Student: Which surface of the target does the binder cover?

Tutor: The target is an Arm DNA-binding domain-containing protein from Bacteroidota. The binder, a 68-residue minibinder, lays its second and third helices across the target's strands, neighboring loops and parts of its helices. Every structure and binding outcome we discuss is computed, not measured.

Student: Here is the target sequence: MNIKRNIIFALESRKKNGVPITENVPIRMRVIFASQRIEFTTGYRIDTAKWDADKQRVKNGCTNKLKLSASEINADLLRQYTEIQNIFKEFEVQNVLPTPAQIKDSFNARMKD

And the starting binder: MSFTFEEILARLFQAVQEDPEKLAGYKLFLEMRGMFRRLFERLKGRVSEAEIEEEFLEIIDDVYRDQQ

Structure prediction before any mutation:
Amino acid sequence: MNIKRNIIFALESRKKNGVPITENVPIRMRVIFASQRIEFTTGYRIDTAKWDADKQRVKNGCTNKLKLSASEINADLLRQYTEIQNIFKEFEVQNVLPTPAQIKDSFNARMKD
Amino acid sequence: MSFTFEEILARLFQAVQEDPEKLAGYKLFLEMRGMFRRLFERLKGRVSEAEIEEEFLEIIDDVYRDQQ
Repeated sequence: MNIKRNIIFALESRKKNGVPITENVPIRMRVIFASQRIEFTTGYRIDTAKWDADKQRVKNGCTNKLKLSASEINADLLRQYTEIQNIFKEFEVQNVLPTPAQIKDSFNARMKD
Repeated sequence: MSFTFEEILARLFQAVQEDPEKLAGYKLFLEMRGMFRRLFERLKGRVSEAEIEEEFLEIIDDVYRDQQ
């Protein structure tokens, strides 16, 4: 079985008094599957000027507000991406179509300990 | 002794326990605590305990908002 999915990282769009917030913006992981959208916090924030939207990563040489490097942040984004792909792979091997709730529960369980 | 992840969890609970929305976010945060333990270990010794607490309180708000 092959389960169609799209996994992207994007900054959360927020406005304050009609003006977009550009500093310390949350990075979100979005899983699009079965015409539904599952949102996950990555636990990271970055300025919009330091985010490469085309590559979906923090720009090289940048740090966030807490002085975490682009390398550190991007490595953990890749880890989260890999965990989601592994969850889908497990359902594919079992020939089972998951629900969005099952994907979310599986990811949270992997992030629990 | 040294500042631990378990101590930050206790401080976060104290900060949020009187606000139902924040407490709901805290419970969701705990469902993913392994991810945040790893983040804590990367921050520990590099930023202050207060900065870590502030960041995790913001994450708790983000997690709650994700459920809405």

Is Glu31Leu/Met35Gln, in the binder's second helix, predicted to gain affinity?

Tutor: No, predicted affinity is about unchanged. Position 31 only grazes the target with either side chain. Gln35 keeps methionine's backbone hydrogen bond and side-chain contact with target Met111, and adds a bond to the backbone of target Thr42, to no evident benefit. We keep the starting design.

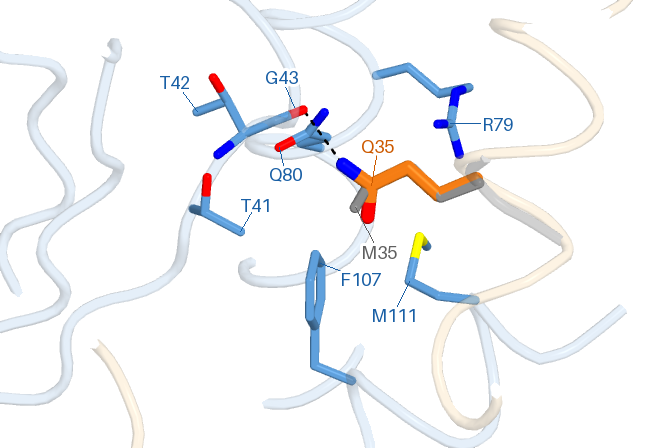
Met35Gln near target Thr42 and Met111, with the old side chain gray, the new one orange and target residues blue. Dashes in these pictures mark polar contacts in a single prediction; the description keeps to bonds found in a majority of the models.

Student: With Glu55Tyr, in the third helix, is the binder expected to become less sticky?

Tutor: No, it is predicted to become stickier. Glu55 simply rests against target Leu66. Tyrosine keeps that contact, lies along target Arg45 and hydrogen-bonds to the backbone of target Gly43 and Arg45. A ring with a polar tip probably suits this mix of greasy surface and exposed backbone. This mutant becomes the best design so far.

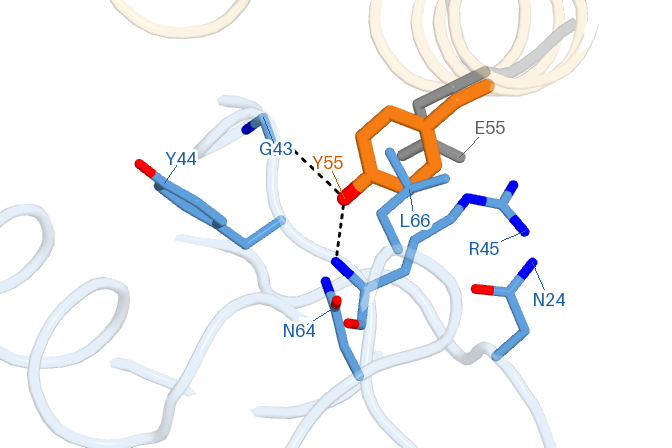
Glu55Tyr beside target Gly43, Arg45 and Leu66.

Student: Which direction does modelled binding move with Gly34Tyr?

Tutor: Downward. Gly34, in the second helix, makes backbone hydrogen bonds with target Met111 and Lys112. Tyrosine touches both but loses those bonds, and the binder's Met32 and Arg33 lose contacts too. The ring likely prevents the close approach that glycine allows, so glycine stays.

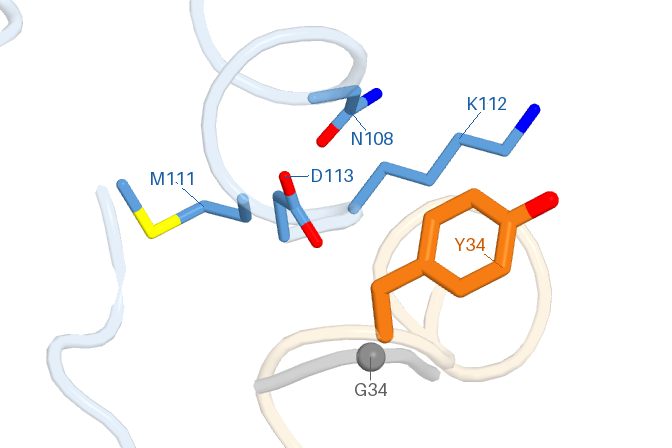
Gly34Tyr with target Met111 and Lys112.

Student: Suppose the best design so far acquires Glu31Asn/Arg42Tyr. Where would binding go?

Tutor: Sharply downward, the predictions say. Position 31 remains peripheral, but the binder's Arg42, in the second helix, gives up a salt bridge to target Asp76 and a hydrogen bond to target Tyr44. Tyrosine retains only the contact with target Leu68, and the binder's Arg46 loses its bridge to target Glu72. Removing a positive charge from this acidic patch is the likelier cause, though neither change appears alone.

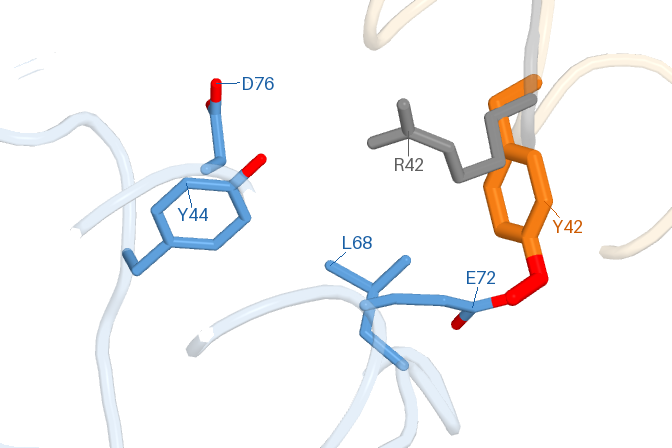
Arg42Tyr among target Tyr44, Leu68, Glu72 and Asp76.

Student: Is the Met32Gln mutant a worse predicted binder than the best design so far?

Tutor: No, they're comparable. Met32, in the second helix, touches target Thr41 and Met111, while glutamine keeps only Met111. The position seems to tolerate a polar side chain of similar length, but the change isn't adopted.

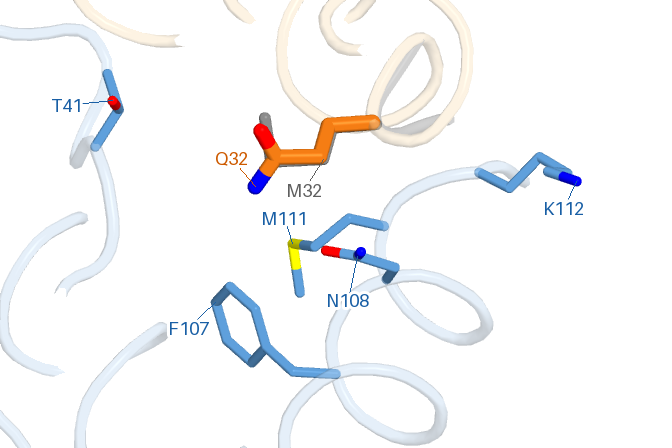
Met32Gln near target Thr41 and Met111.

Student: Would Leu39Ile/Asp66Ala tighten or loosen the modelled grip?

Tutor: Tighten it considerably. In the second helix, Leu39 touches target Leu68, whereas isoleucine settles against target Gly43 and Tyr44. In the third, Asp66 bridges to target Arg28 and bonds to the backbone of target Thr41, but sits near the like-charged target Glu12. Alanine gives all that up and nestles against target Glu39, while the binder's Asp61 gains a bridge to target Arg14. The helix may seat better with a small, neutral residue, although the credit can't be divided. Both changes carry forward.

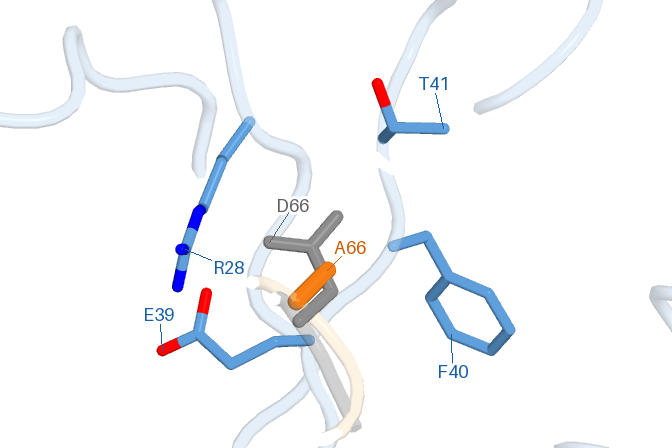
Asp66Ala beside target Arg28, Glu39 and Thr41.

Student: Does Asp62Asn raise the predicted affinity?

Tutor: No, it lowers it greatly. Asp62, in the third helix, forms salt bridges with target Arg14 and Arg45. Asparagine has nearly the same shape and hydrogen-bonds to target Glu12, but the bridges vanish, as does the one from the binder's Asp61. Negative charge appears to be what matters here, even with an acidic neighbor on the target.

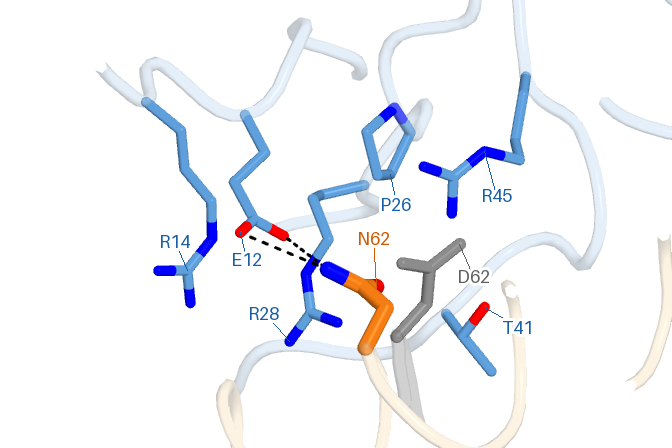
Asp62Asn among target Glu12, Arg14 and Arg45.

Student: With Glu31Leu alone, does the modelled binder lose stickiness?

Tutor: No, it's about equally sticky. Glutamate hardly reaches the target, and leucine comes to rest on target Asn108. A little extra contact at the rim seems to count for little, so Glu31 stays.

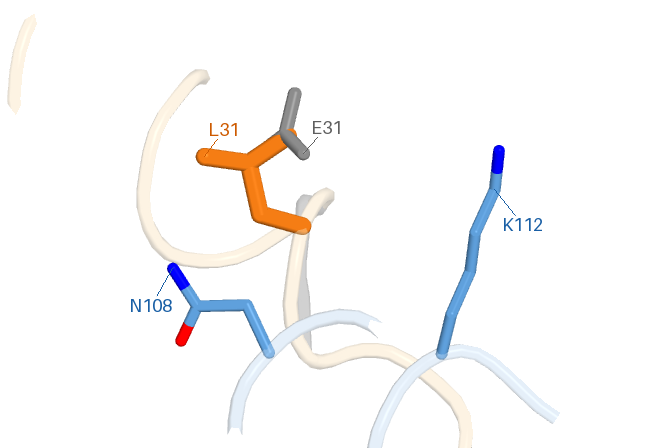
Glu31Leu near target Asn108 and Lys112.

Student: Which way does predicted binding move with Met32Gln/Glu58Pro?

Tutor: It stays roughly flat. Gln32 replaces methionine's contacts with target Asn108 and Met111 by a hydrogen bond to Asn108. In the third helix, Pro58 still touches target Arg45, but loses glutamate's bridges to target Arg45 and Lys65 and its bond to target Asn24. Proline also tends to strain helices, so the contacts don't explain this tolerance. Neither change is kept.

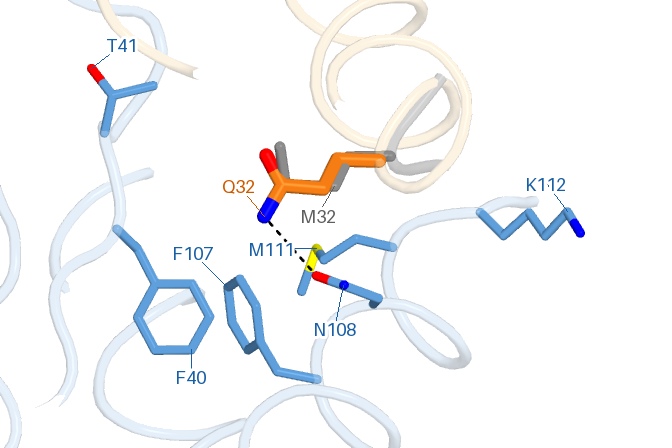
Met32Gln with target Asn108 and Met111.

Student: If the best design so far took on Arg33Lys, where would binding head?

Tutor: Probably nowhere, by prediction. Arg33, in the second helix, lies against target Lys112 despite their like charges. Lysine only brushes that residue, so a lost contact and an eased repulsion may cancel. Arginine remains.

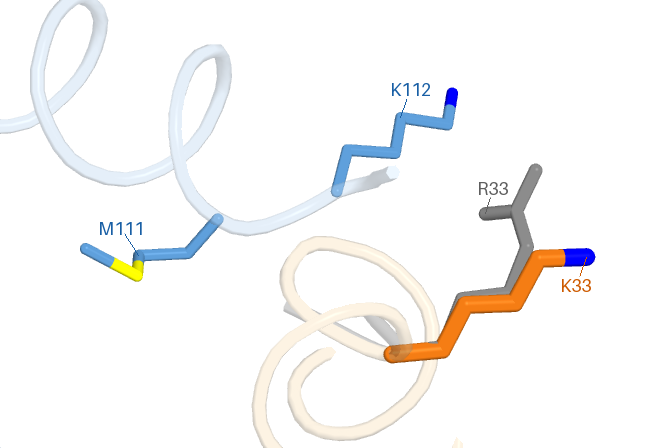
Arg33Lys near target Met111 and Lys112.

Student: Is Met32Gln/Ile59Val computed to bind worse than the best design so far?

Tutor: No, about as well. Gln32 hydrogen-bonds to target Asn108 and retains methionine's contact with target Met111. In the third helix, valine touches target Gly43 just as isoleucine does, so the extra carbon seems dispensable. The best design so far is unchanged.

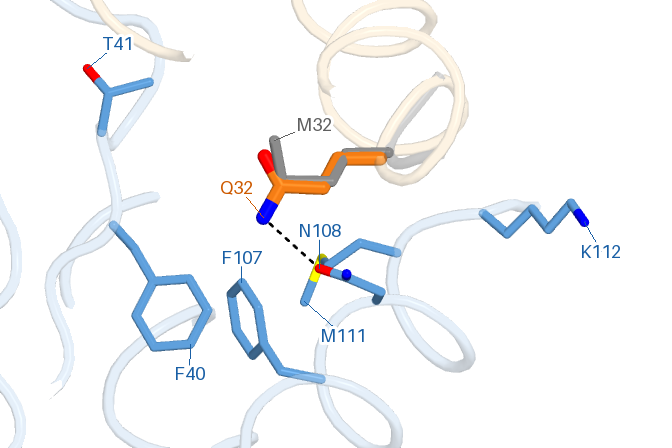
Met32Gln beside target Asn108 and Met111.

Student: Would Met35Leu/Ala66Asp tighten or loosen the grip?

Tutor: The predictions say loosen it, by a lot. Leu35 holds on to target Met111 but loses methionine's contact with target Thr42. Asp66 regains its links to target Arg28 and Thr41, while the bridge from the binder's Asp61 to target Arg14 breaks. That fits the idea that aspartate at 66 unsettles the helix, though leucine may share the blame.

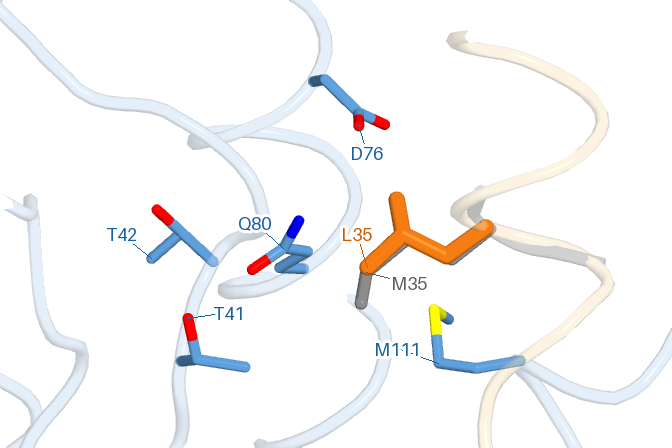
Met35Leu near target Thr42 and Met111.

Student: Is Ile39Trp/Glu58Gln an expected gain in affinity?

Tutor: No, predicted affinity falls steeply. Trp39 keeps isoleucine's contacts with target Gly43 and Tyr44, even adding a hydrogen bond to the latter, while Gln58 loses the bridges to target Arg45 and Lys65. Since the proline mutant loses those without apparent harm, I suspect tryptophan's bulk, although the contacts show no outright clash.

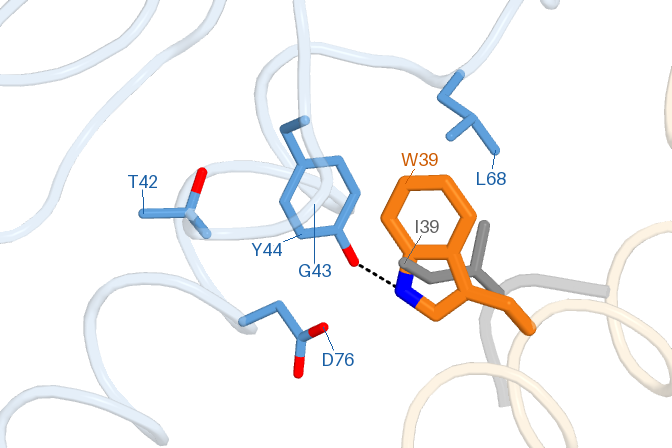
Ile39Trp against target Gly43 and Tyr44.

Student: With Asp62Met/Ala66Glu, does the binder become less sticky?

Tutor: Yes, much less in the predictions. Met62 still touches target Pro26 but cannot bridge to target Arg14 or Arg45. Glu66 trades alanine's contact with target Glu39 for a bridge to target Arg28. An acid at 66 apparently doesn't make up for removing the one at 62.

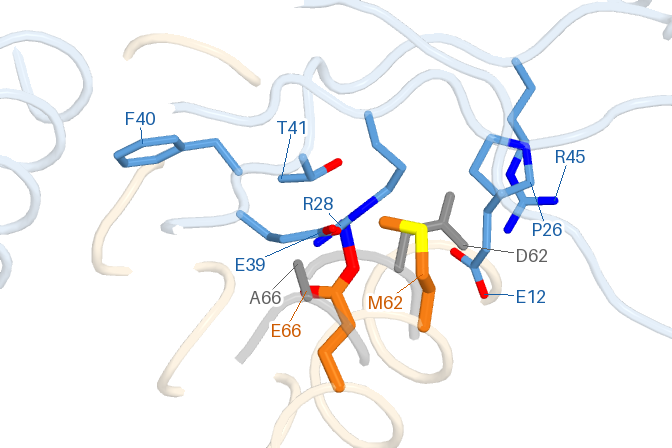
Asp62Met/Ala66Glu with target Pro26, Arg28, Glu39 and Arg45.

Student: Which direction does computed binding take with Arg65Glu/Ala66Asn?

Tutor: Downward. Reversing the charge at the binder's position 65 swaps a bridge to target Glu12 for one to target Arg14, and leaves Glu12 facing a like charge. Asn66 goes beyond alanine's contact, bonding to target Arg28 and the backbone of target Glu39, yet the binder's Asp61 loses its bridge. Either change could be responsible.

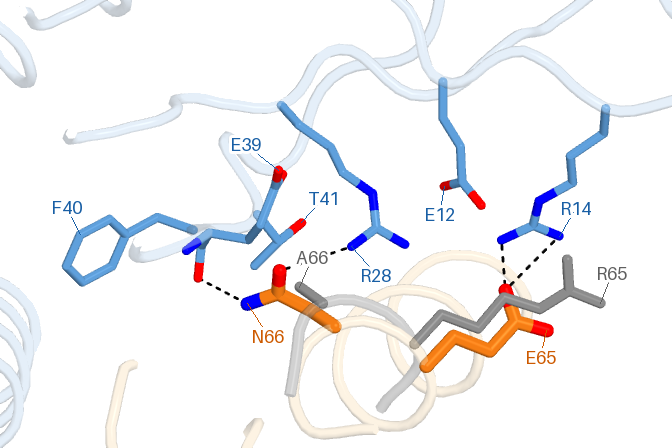
Arg65Glu/Ala66Asn among target Glu12, Arg14, Arg28 and Glu39.

Student: And if the best design so far acquired just Ala66Gln?

Tutor: Predicted binding would most likely go down. Glutamine reaches target Arg28 and Phe40 and bonds to the backbone of target Glu39 and Thr41. But the binder's Arg65 loses its links to target Glu12 and Arg28, and the binder's Gln67 its bond to target Lys104. This isolates position 66, suggesting that a larger side chain makes contacts at its neighbors' expense.

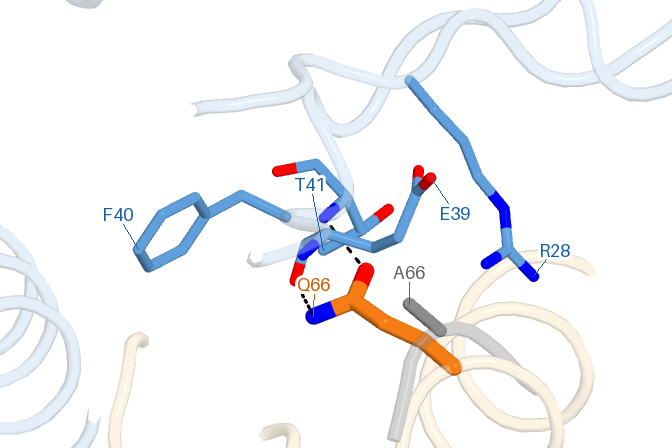
Ala66Gln beside target Arg28, Glu39, Phe40 and Thr41.

Student: Is Leu43Asn/Asp62His predicted to bind worse than the best design so far?

Tutor: Yes, far worse. Leu43, in the second helix, touches target Leu66 and Leu68. Asparagine loses Leu68 and bonds to the backbone of Leu66. His62 bonds to target Glu12 but forfeits both arginine bridges. Judging by Asp62Asn, that loss could suffice, so we learn little about position 43.

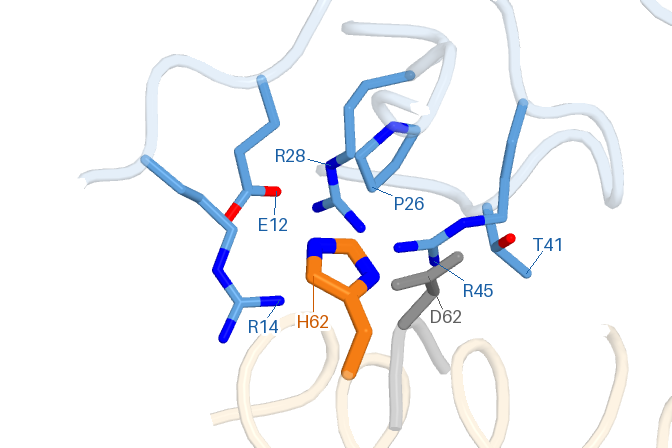
Asp62His among target Glu12, Arg14, Arg28 and Arg45.

Student: Would Leu43Val/Val63Asp tighten or loosen the predicted grip?

Tutor: Loosen it. Val43 preserves contact with both target leucines. In the third helix, Val63 rests on target Thr41, whereas aspartate scarcely reaches it, and the binder's Asp61 and Arg65 lose their bridges. Putting a charge in place of that nonpolar contact is the likelier problem, though it isn't isolated.

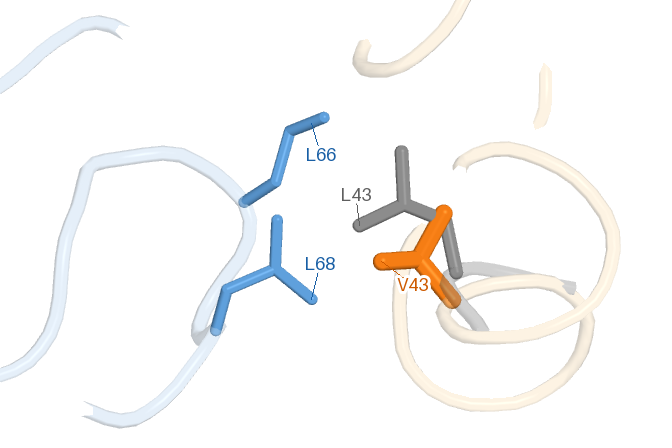
Leu43Val with target Leu66 and Leu68.

Student: Is Leu43Ala/Ile59Val predicted to gain affinity?

Tutor: Yes, predicted affinity improves. Ala43 keeps target Leu66 but lets go of target Leu68, and Val59 draws back from target Gly43. Meanwhile the binder's Phe36 meets target Gly43, and Arg46 and Val47 in the binder's loop gain contact with target Lys67 and Leu66, respectively. Smaller side chains may let the surfaces sit closer. Val59 brings no gain alongside Gln32, which hints at alanine without proving it. Both changes are kept.

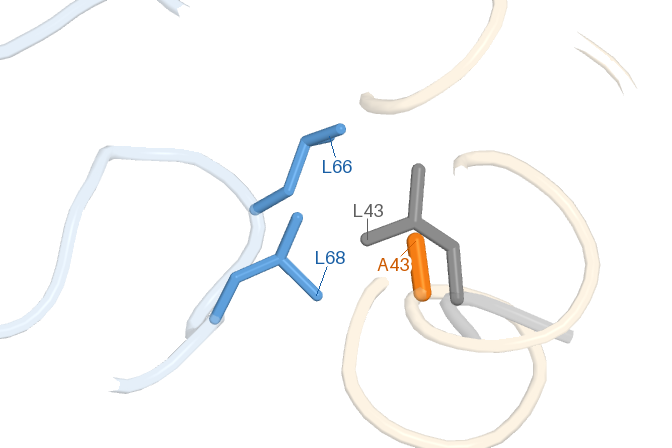
Leu43Ala with target Leu66 and Leu68.

Student: Which design is best overall?

Tutor: That last mutant, Leu39Ile/Leu43Ala/Glu55Tyr/Ile59Val/Asp66Ala relative to the start. It is predicted to bind far better than the starting design, with a confidently modelled interface.

Its sequence is: MSFTFEEILARLFQAVQEDPEKLAGYKLFLEMRGMFRRIFERAKGRVSEAEIEEYFLEVIDDVYRAQQ

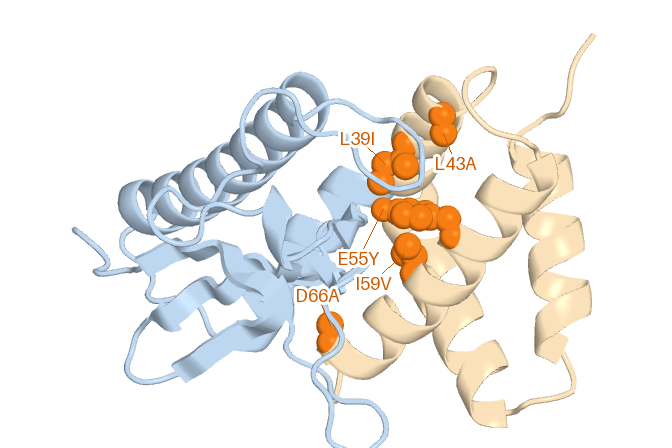
The whole final complex, with the target pale blue, the binder pale orange and side chains that differ from the start as orange spheres.

Student: So what does this target want from a binder?

Tutor: The predictions favor an acid at binder position 62, facing target Arg14 and Arg45, and probably arginine at 42, facing target Asp76. They favor tyrosine at 55, which combines contact with backbone hydrogen bonds, and glycine at 34, which lets the backbones meet. Alanine is preferred at 66. From paired changes, so less certainly, they favor compact nonpolar residues at 39, 43 and 63, with Met35 and Arg65 retained. Positions 31, 32, 33, 58 and 59 look more forgiving.

They argue against neutralizing 62, enlarging 34 or 66, and probably against bulk at 39 or charge at 63. A new hydrogen bond or salt bridge is not enough when it costs the neighboring residues their fit.